Fitting a minibinder to a PadR domain

How does a small protein grip a surface that is both greasy and charged? The target, a transcription regulator PadR N-terminal domain-containing protein, presents a helix on which hydrophobic side chains sit among arginines. A partner has to cover the former without burying the latter's charges unpaired. Every structure and binding outcome here is computed, and none is measured.

Target sequence: MYHRRQRINNESERPGQVFHVPTLRGVVPTAVLSLIKDKPAHGGEIFQSLQDKFGLEVARPVIYMLLRRLERHGLMVSTWDIQESGPARRKYTITEDGLEHLNDGLESLKKASKAINILIGEKKA

Starting binder, 88 residues: MSYSENMTEEELLEEIKEIAREAAEHSEGINESDFNLLTKAFEEDGYEPIDLVDAFFDYLMDQAGHEVMPDILKRIEELDAIAQKLAQ

A model of the two together, with the target as the first chain:
Amino acid sequence: MYHRRQRINNESERPGQVFHVPTLRGVVPTAVLSLIKDKPAHGGEIFQSLQDKFGLEVARPVIYMLLRRLERHGLMVSTWDIQESGPARRKYTITEDGLEHLNDGLESLKKASKAINILIGEKKA
Amino acid sequence: MSYSENMTEEELLEEIKEIAREAAEHSEGINESDFNLLTKAFEEDGYEPIDLVDAFFDYLMDQAGHEVMPDILKRIEELDAIAQKLAQ
């Protein structure tokens, strides 16, 4: 039985939550899962790739917190990667549940992209 | 150093902020403003206390590595145990 949601019974305390577009809230987690789908990666690498590949600006430590949540939800697993020099770093690998969630997220973003393009009046040159 | 097992989530958050301040004073690889962003995200986005403490540890190790003071690492380990209890 999952108890996390019962502990946070104060959704009225998160301003703007009622009007959030679900697909926008899924962009960063979906991008993270996409980045590790073929190759495991460390948190710092994921942070850098979010900016380099997707132009997504998320504070570095916040990415680490998202990664811990994704693992706690079973979408990825981690092991400590012991390096010859420098600190040990947590390496993340996508799970089968993570791949399924990624595919669902991509499909949702695809639908949102179509609606957004209509809304903003995309014009062809 | 020993923390009360009855530490509240608010007290845990305040201790994380204090440790971050101390760490930033002793390592140039650690940026206190990043912790302000971390705690804001924790409060606004419904993360669990264990997510916060684990992220804080991973961030410190990635940014400062072996330069992180042993006392700070010990305090974080104790807070991890407390955060596990809060997440019940």

Initially, the binder's second helix lies against target Ala59, Pro61, Val62 and Met65, and the following loop reaches target Leu66 and Arg69. Its third helix runs past target Tyr64 and Trp80 and pairs aspartates with target Arg68, Arg72 and Arg90.

Each mutant is built on, and compared with, the incumbent, the best design so far. Residues belong to the binder unless marked as the target's.

1. Problem: What does p.Tyr47Phe + p.Gln63Phe + p.His66Ser do to the starting design? Solution: Computed binding goes down. Phe47 keeps the tyrosine's contacts with target Met65, Leu66 and Arg69, while Phe63 settles against target Arg60 and Tyr64. Ser66 gives up the histidine's faint touch on target Gly86 and Pro87, and the binder shifts. Added aromatic contact apparently does not guarantee a better fit.

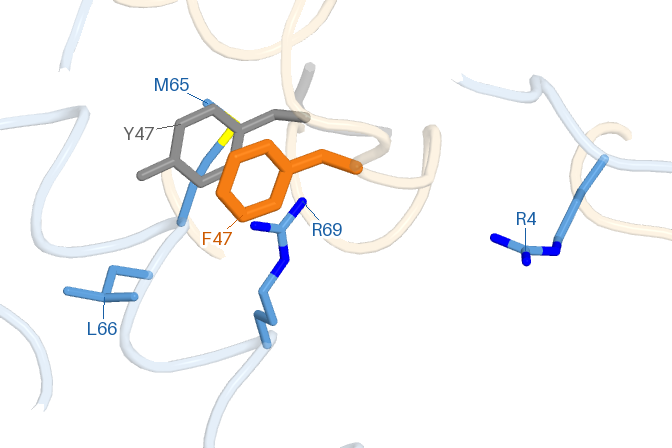
Replacement p.Tyr47Phe near target Met65, Leu66 and Arg69, with the old side chain gray, the new one orange and target residues blue. Here and below, any dashes link polar atoms that lie close in one sampled model; the text follows the consensus of the predictions, so the two can differ.

2. Problem: How does p.Asn36Glu + p.Leu38Met + p.Val53Ala fare? Solution: Predicted affinity is lower. Met38 covers target Pro61 and Met65 just as leucine does, and positions 36 and 53 have no lasting target contact before or after. The contacts leave this loss unexplained.

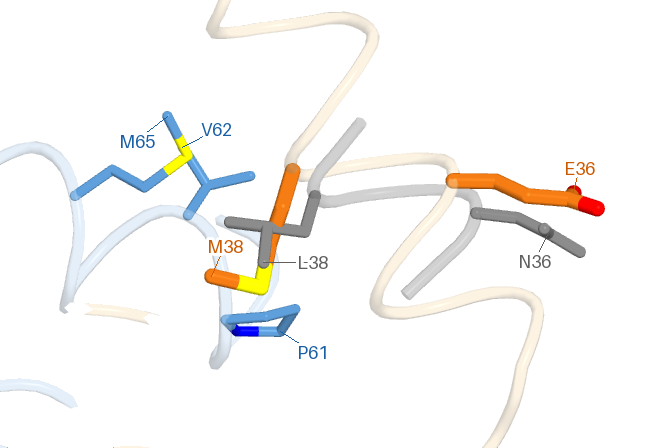
Replacements p.Leu38Met + p.Asn36Glu, with target Pro61, Val62 and Met65.

3. Problem: What follows from p.Glu9Asp + p.Asp45Asn + p.Asp62Asn? Solution: The mutant is predicted to bind far more weakly, and no reliable placement emerges. In the incumbent, Asp45 makes a backbone hydrogen bond to target Arg69, Asp62 hydrogen-bonds to target Tyr64, and Glu9 makes no stable contact. Removing two negative charges opposite so many arginines may be the cost.

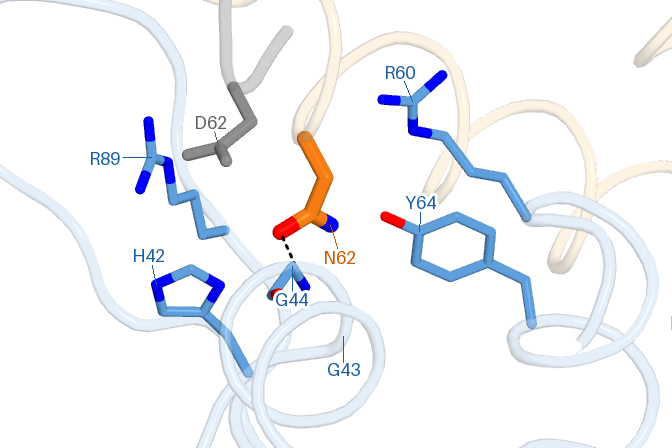
Replacement p.Asp62Asn near target Arg60, Tyr64 and Arg89.

4. Problem: And p.Ile50Glu + p.Asp51Gln + p.Ala87Trp? Solution: Computed binding drops steeply, leaving no trustworthy model of the complex. Ile50 only grazes target Arg72 in the incumbent, and Ala87 is off the interface. Asp51, however, forms a salt bridge with that arginine, which neutral glutamine cannot reproduce. A new acid next door evidently does not rescue the combination.

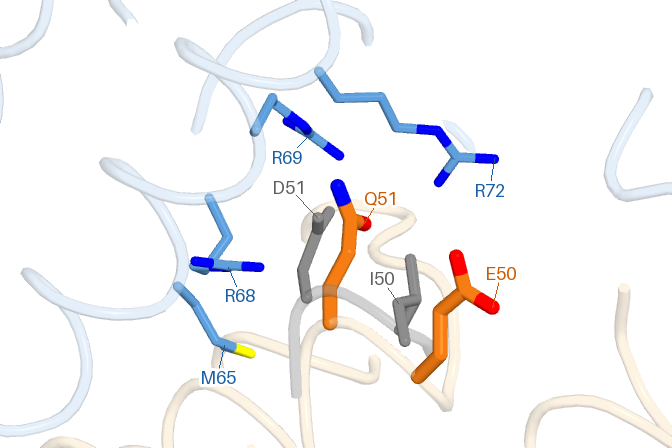
Replacements p.Asp51Gln + p.Ile50Glu near target Arg68, Arg69 and Arg72.

5. Problem: Where does p.Phe42Leu + p.Tyr47Phe + p.Phe57Asp lead? Solution: It underperforms badly in silico. Leu42 scarcely reaches target Met65, which the larger ring covers, and Asp57 exchanges packing on target Trp80 for a salt bridge with target Arg90. Phe47 gains target Thr23, Leu24 and Val62, but Tyr59 loses target Arg60. Thinner cover over the methionine is one plausible cause.

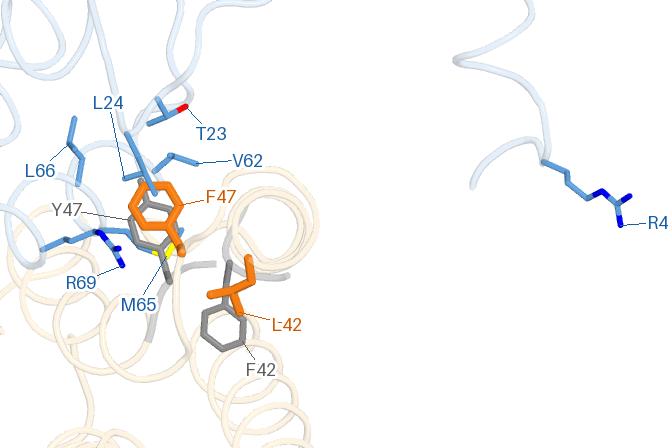
Replacements p.Tyr47Phe + p.Phe42Leu near target Leu24, Met65, Leu66 and Arg69.

6. Problem: What comes of p.Ser27Leu + p.Leu38Met + p.Tyr47Phe? Solution: Predicted affinity is higher, and this mutant becomes the incumbent. Phe47 adds target Leu24 to the tyrosine's contacts, and a ring without a hydroxyl may suit these oily neighbors. Met38 keeps target Pro61 and Met65, while position 27 remains off the interface. Both Phe47 and Met38 also appear in losing mutants, so the credit belongs to the set.

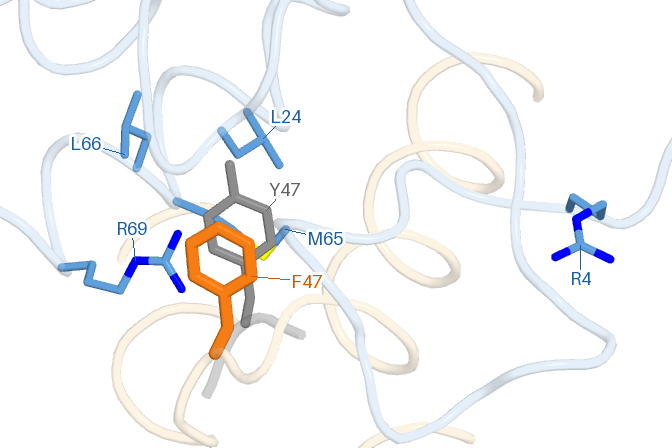
Replacement p.Tyr47Phe near target Leu24, Met65, Leu66 and Arg69.

7. Problem: How does the new incumbent take p.Glu44Ile + p.Phe47Trp + p.Met61Arg? Solution: The set is predicted to impair binding severely. Trp47 trades target Leu24 and Leu66 for Arg68, Ile44 loses a glancing contact with target Arg5, and Arg61 reaches target Trp80. The binder moves, and Leu37, Ala41 and Phe42 lose their hydrophobic partners. The bulkier ring may be prying the second helix away.

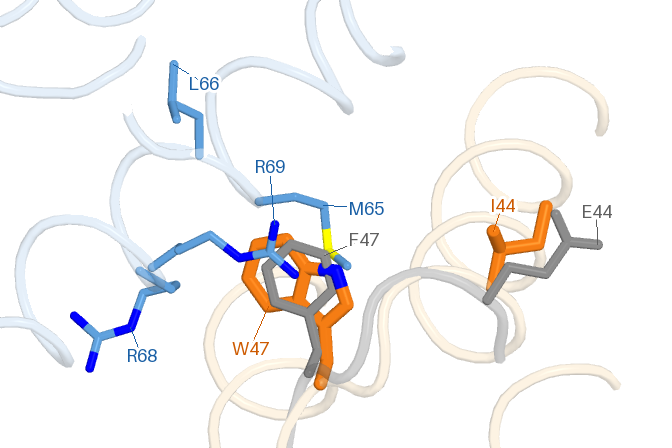
Replacements p.Phe47Trp + p.Glu44Ile in superimposed models, with target Met65, Leu66, Arg68 and Arg69.

8. Problem: What about p.Glu44Gln + p.Asp51Glu + p.Asp58Gln? Solution: The mutant is predicted to bind more weakly. Position 44 stays marginal, and the longer Glu51 pairs with target Arg69 as well as Arg72. Gln58, though, forfeits the salt bridge to target Arg90, and Phe57 leaves target Trp80 as the binder shifts. The extra pairing at one end may not repay losses at the other.

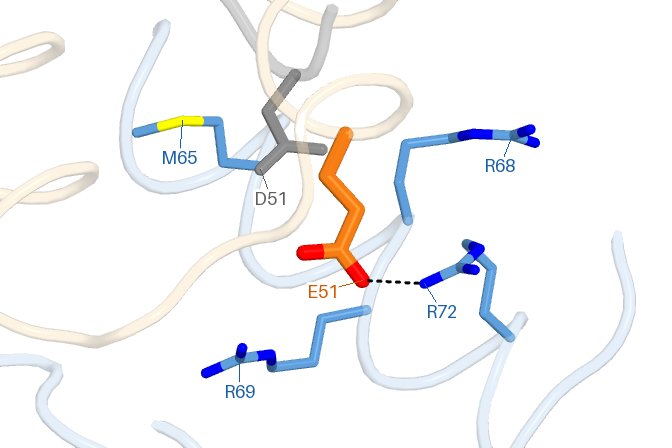
Replacement p.Asp51Glu near target Arg68, Arg69 and Arg72.

9. Problem: What happens with p.Asp45Thr + p.Asp54Tyr + p.Ala55Asn? Solution: Predicted affinity is much lower, and the binder cannot be placed with confidence. The incumbent's Asp45 and Asp54 pair with target Arg25 and Arg68 respectively, while Ala55 nestles against target Tyr64 and Met65. Deleting both charges while pushing a polar group into that snug spot probably disturbs too much.

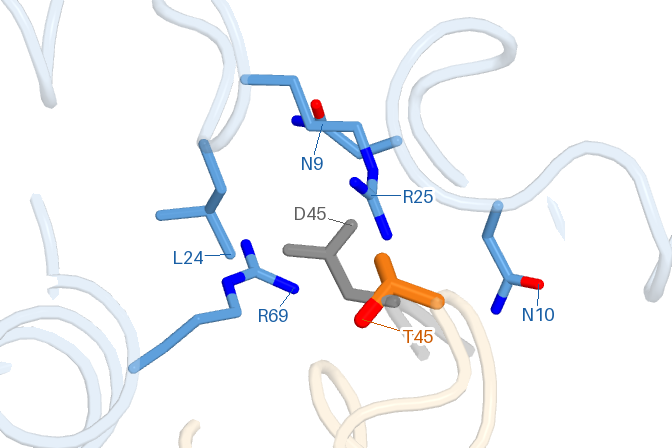
Replacement p.Asp45Thr in superimposed models, with target Leu24, Arg25 and Arg69.

10. Problem: How does p.Asp51Asn + p.Ala55Val + p.Asp58Pro compare? Solution: Computed binding falls sharply. The salt bridges to target Arg72 and Arg90 disappear, with Asn51 hydrogen-bonding to target Arg68 instead. Val55 also reaches that arginine, the binder shifts, and Leu37 and Ala41 lose their grip. Proline, lacking a backbone NH, may additionally distort the third helix.

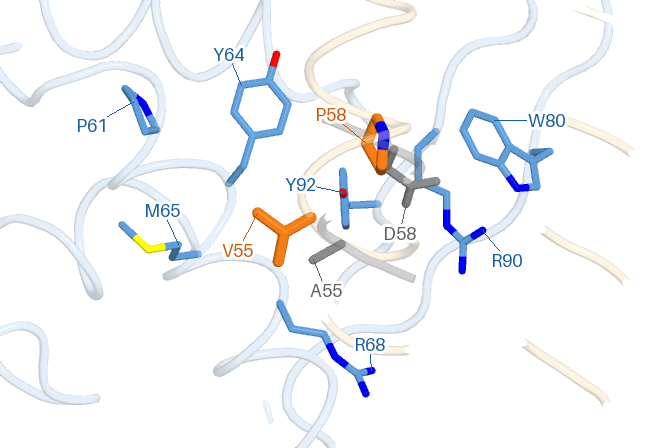
Replacements p.Asp58Pro + p.Ala55Val near target Tyr64, Met65, Trp80 and Arg90.

11. Problem: What is the effect of p.Leu52Thr + p.Ala55Val + p.Gln63Ile? Solution: This mutant underperforms by a wide margin in silico and yields no dependable binding position. Leu52 and Ala55 both rest on target Met65 in the incumbent, whereas Gln63 just brushes target Arg60. All three newcomers branch at the beta carbon, which helices tolerate poorly, and valine may also crowd the target.

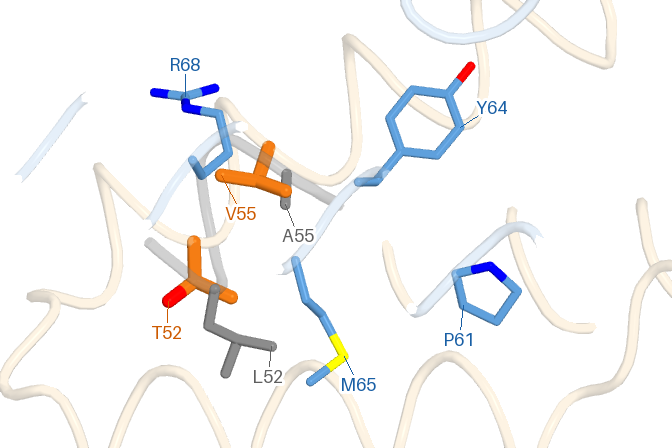
Replacements p.Ala55Val + p.Leu52Thr near target Tyr64, Met65 and Arg68.

12. Problem: What does p.Met38Val + p.Asp62Gln + p.Gln63Glu bring? Solution: It is predicted to impair binding. Val38 adds target Val62 to the methionine's contacts. Gln62 leaves target Tyr64 for Trp80, Arg89 and the Arg90 backbone, while Glu63 takes over hydrogen bonding to that tyrosine and pairs with target Arg60. Asp58 also comes off the tyrosine, but these exchanges offer no clear explanation.

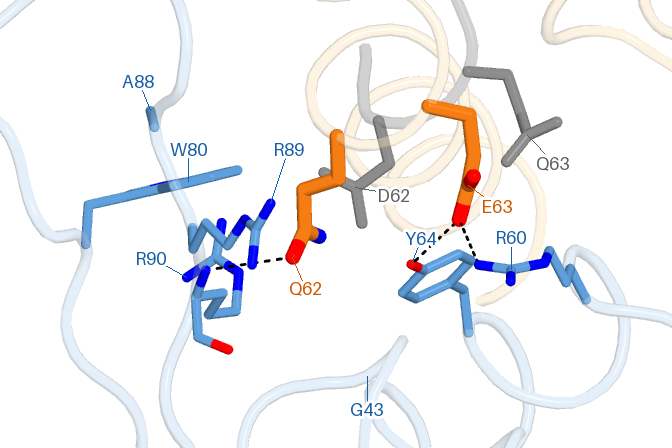
Replacements p.Asp62Gln + p.Gln63Glu near target Arg60, Tyr64, Trp80 and Arg90.

13. Problem: How does p.Ile50Val + p.Ala55Gly + p.Met61Ile turn out? Solution: The mutant is predicted to bind more tightly and takes over as incumbent. Positions 50 and 61 remain peripheral, and Gly55 only skims target Tyr64 and Met65, where alanine packs. Gln63 gains a hydrogen bond to target Arg60, although Asp54 loses its salt bridge with target Arg68. Dropping a methyl group may let the helix seat better, but glycine's contribution is not isolated.

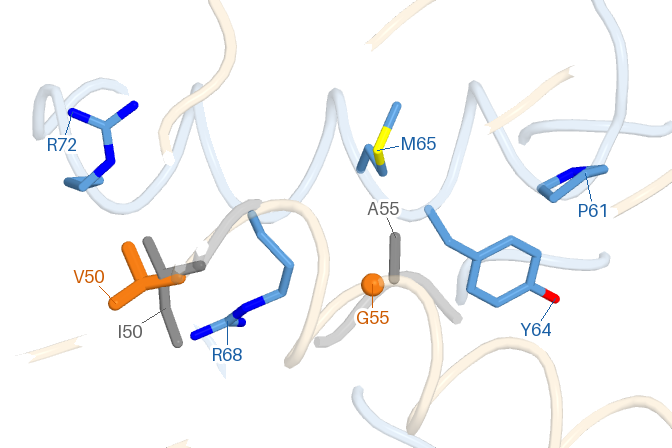
Replacements p.Ala55Gly + p.Ile50Val near target Tyr64, Met65, Arg68 and Arg72.

14. Problem: What does p.Leu52Ile + p.Tyr59Ile + p.Ile61Leu do to this design? Solution: Computed binding goes down a long way. Ile52 still meets target Met65, but Ile59 lacks the tyrosine's contact with target Arg60, and Gln63 loses its hydrogen bond there. Leu61 moves onto target Trp80 as Phe57 leaves it. A broad ring at 59 may span this surface better than a compact branch.

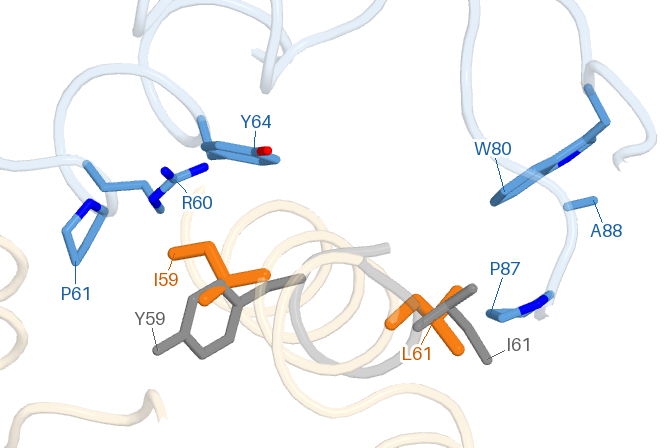
Replacements p.Tyr59Ile + p.Ile61Leu near target Arg60, Pro61, Tyr64 and Trp80.

15. Problem: And p.Gly46Pro + p.Asp54Gly + p.Phe57Asn? Solution: Predicted affinity is about the same, so the incumbent stays. Position 46 touches the target only lightly either way, Asn57 lets go of target Trp80, and Asp45 loses its backbone bond to target Arg69. Gly54 hydrogen-bonds to target Arg68 through its backbone, and Asp58 now pairs with that arginine, perhaps offsetting the losses.

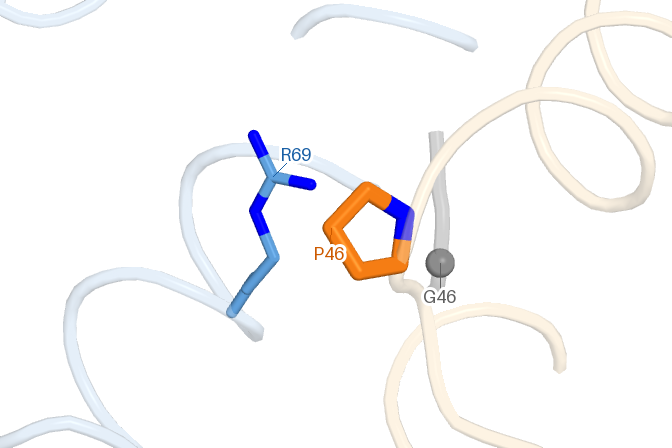
Replacement p.Gly46Pro in superimposed models, with target Arg69.

16. Problem: Where does p.Phe47Met + p.Asp54Ala + p.Asp58Glu land? Solution: It underperforms in silico. Ala54 still lies against target Arg68, and Glu58 keeps the salt bridge to target Arg90 while adding a hydrogen bond to target Tyr92. Met47, however, misses target Leu66, suggesting that a flexible chain fills this spot less well than the ring.

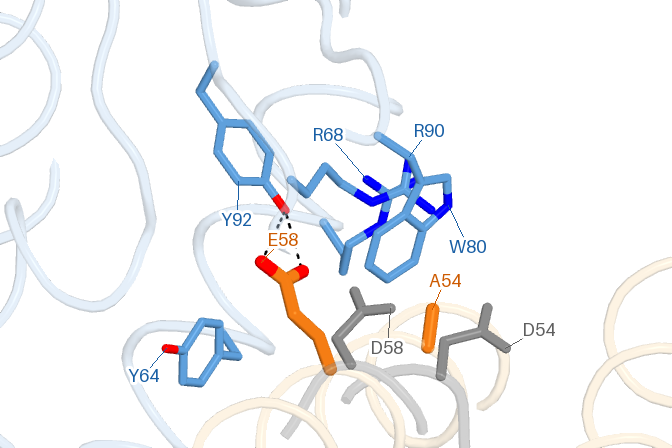
Replacements p.Asp58Glu + p.Asp54Ala near target Arg68, Arg90 and Tyr92.

17. Problem: What results from p.Asp45Leu + p.Phe47Trp + p.Asp51Leu? Solution: Predicted affinity is far lower. Trp47 keeps the phenylalanine's contacts this time. Leu45 swaps the backbone bond to target Arg69 for packing on target Val21, Leu24 and Arg25, while Leu51 lies among target Arg68, Arg69 and Arg72 with no charge to offer. Glu48 and Asp54 pick up salt bridges, yet these apparently cannot make up for the changes.

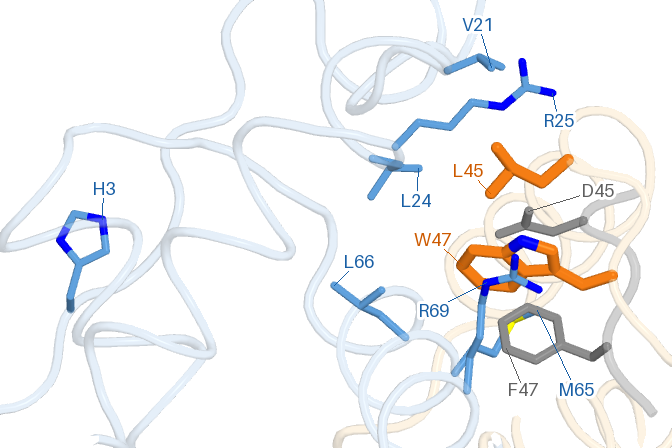
Replacements p.Phe47Trp + p.Asp45Leu near target Leu24, Arg25, Met65 and Arg69.

18. Problem: How does p.Ile30Glu + p.Asp62Ala + p.Gln63Lys perform? Solution: Computed binding goes down. Position 30 stays out of contact, Ala62 touches target Tyr64 but cannot keep the hydrogen bond, and Lys63 abandons target Arg60. The lost bonds, and possibly repulsion between lysine and arginine, would account for the decline.

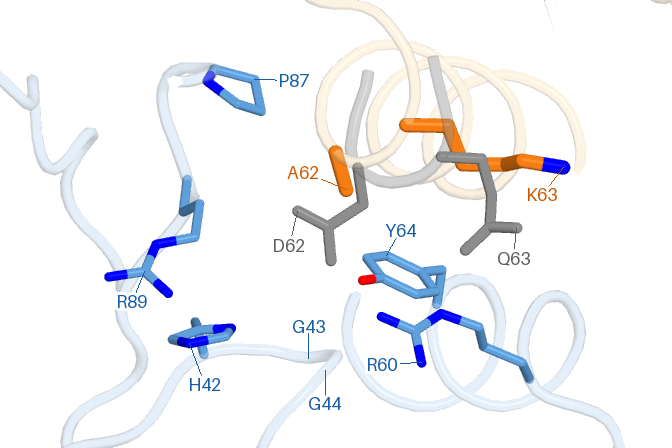
Replacements p.Asp62Ala + p.Gln63Lys near target Arg60, Tyr64 and Arg89.

The best design is mutant 13, which carries p.Ser27Leu + p.Leu38Met + p.Tyr47Phe + p.Ile50Val + p.Ala55Gly + p.Met61Ile. It is predicted to bind far more tightly than the starting design, with a confidently modelled interface.

Final binder: MSYSENMTEEELLEEIKEIAREAAEHLEGINESDFNLMTKAFEEDGFEPVDLVDGFFDYLIDQAGHEVMPDILKRIEELDAIAQKLAQ

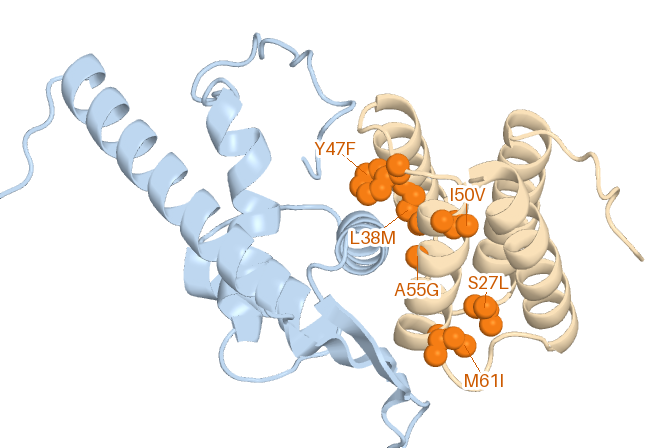
The final complex, with the target pale blue, the binder pale orange and side chains that differ from the start as orange spheres.

So what does this target want? Replacements always come in groups, so each preference is an inference. The predictions favor hydrophobic cover around target Met65 from Met38, Phe42, Phe47 and Leu52, with Leu37 and Ala41 alongside and Tyr59 spanning target Arg60, Pro61 and Tyr64. They also favor very little side chain at 55, where glycine or alanine serves.

Around that core, they favor Asp51 facing target Arg72, Asp58 facing target Arg90, Asp45 in the loop, and hydrogen bonds from Asp62 to target Tyr64 and from Gln63 to target Arg60. Positions 46, 54 and 57 look more forgiving. The changes to avoid, as modelled, are stripping the charge from 45, 51, 58 or 62, putting tryptophan at 47, enlarging 55, placing beta-branched residues at 52, and giving up the rings at 42 and 59.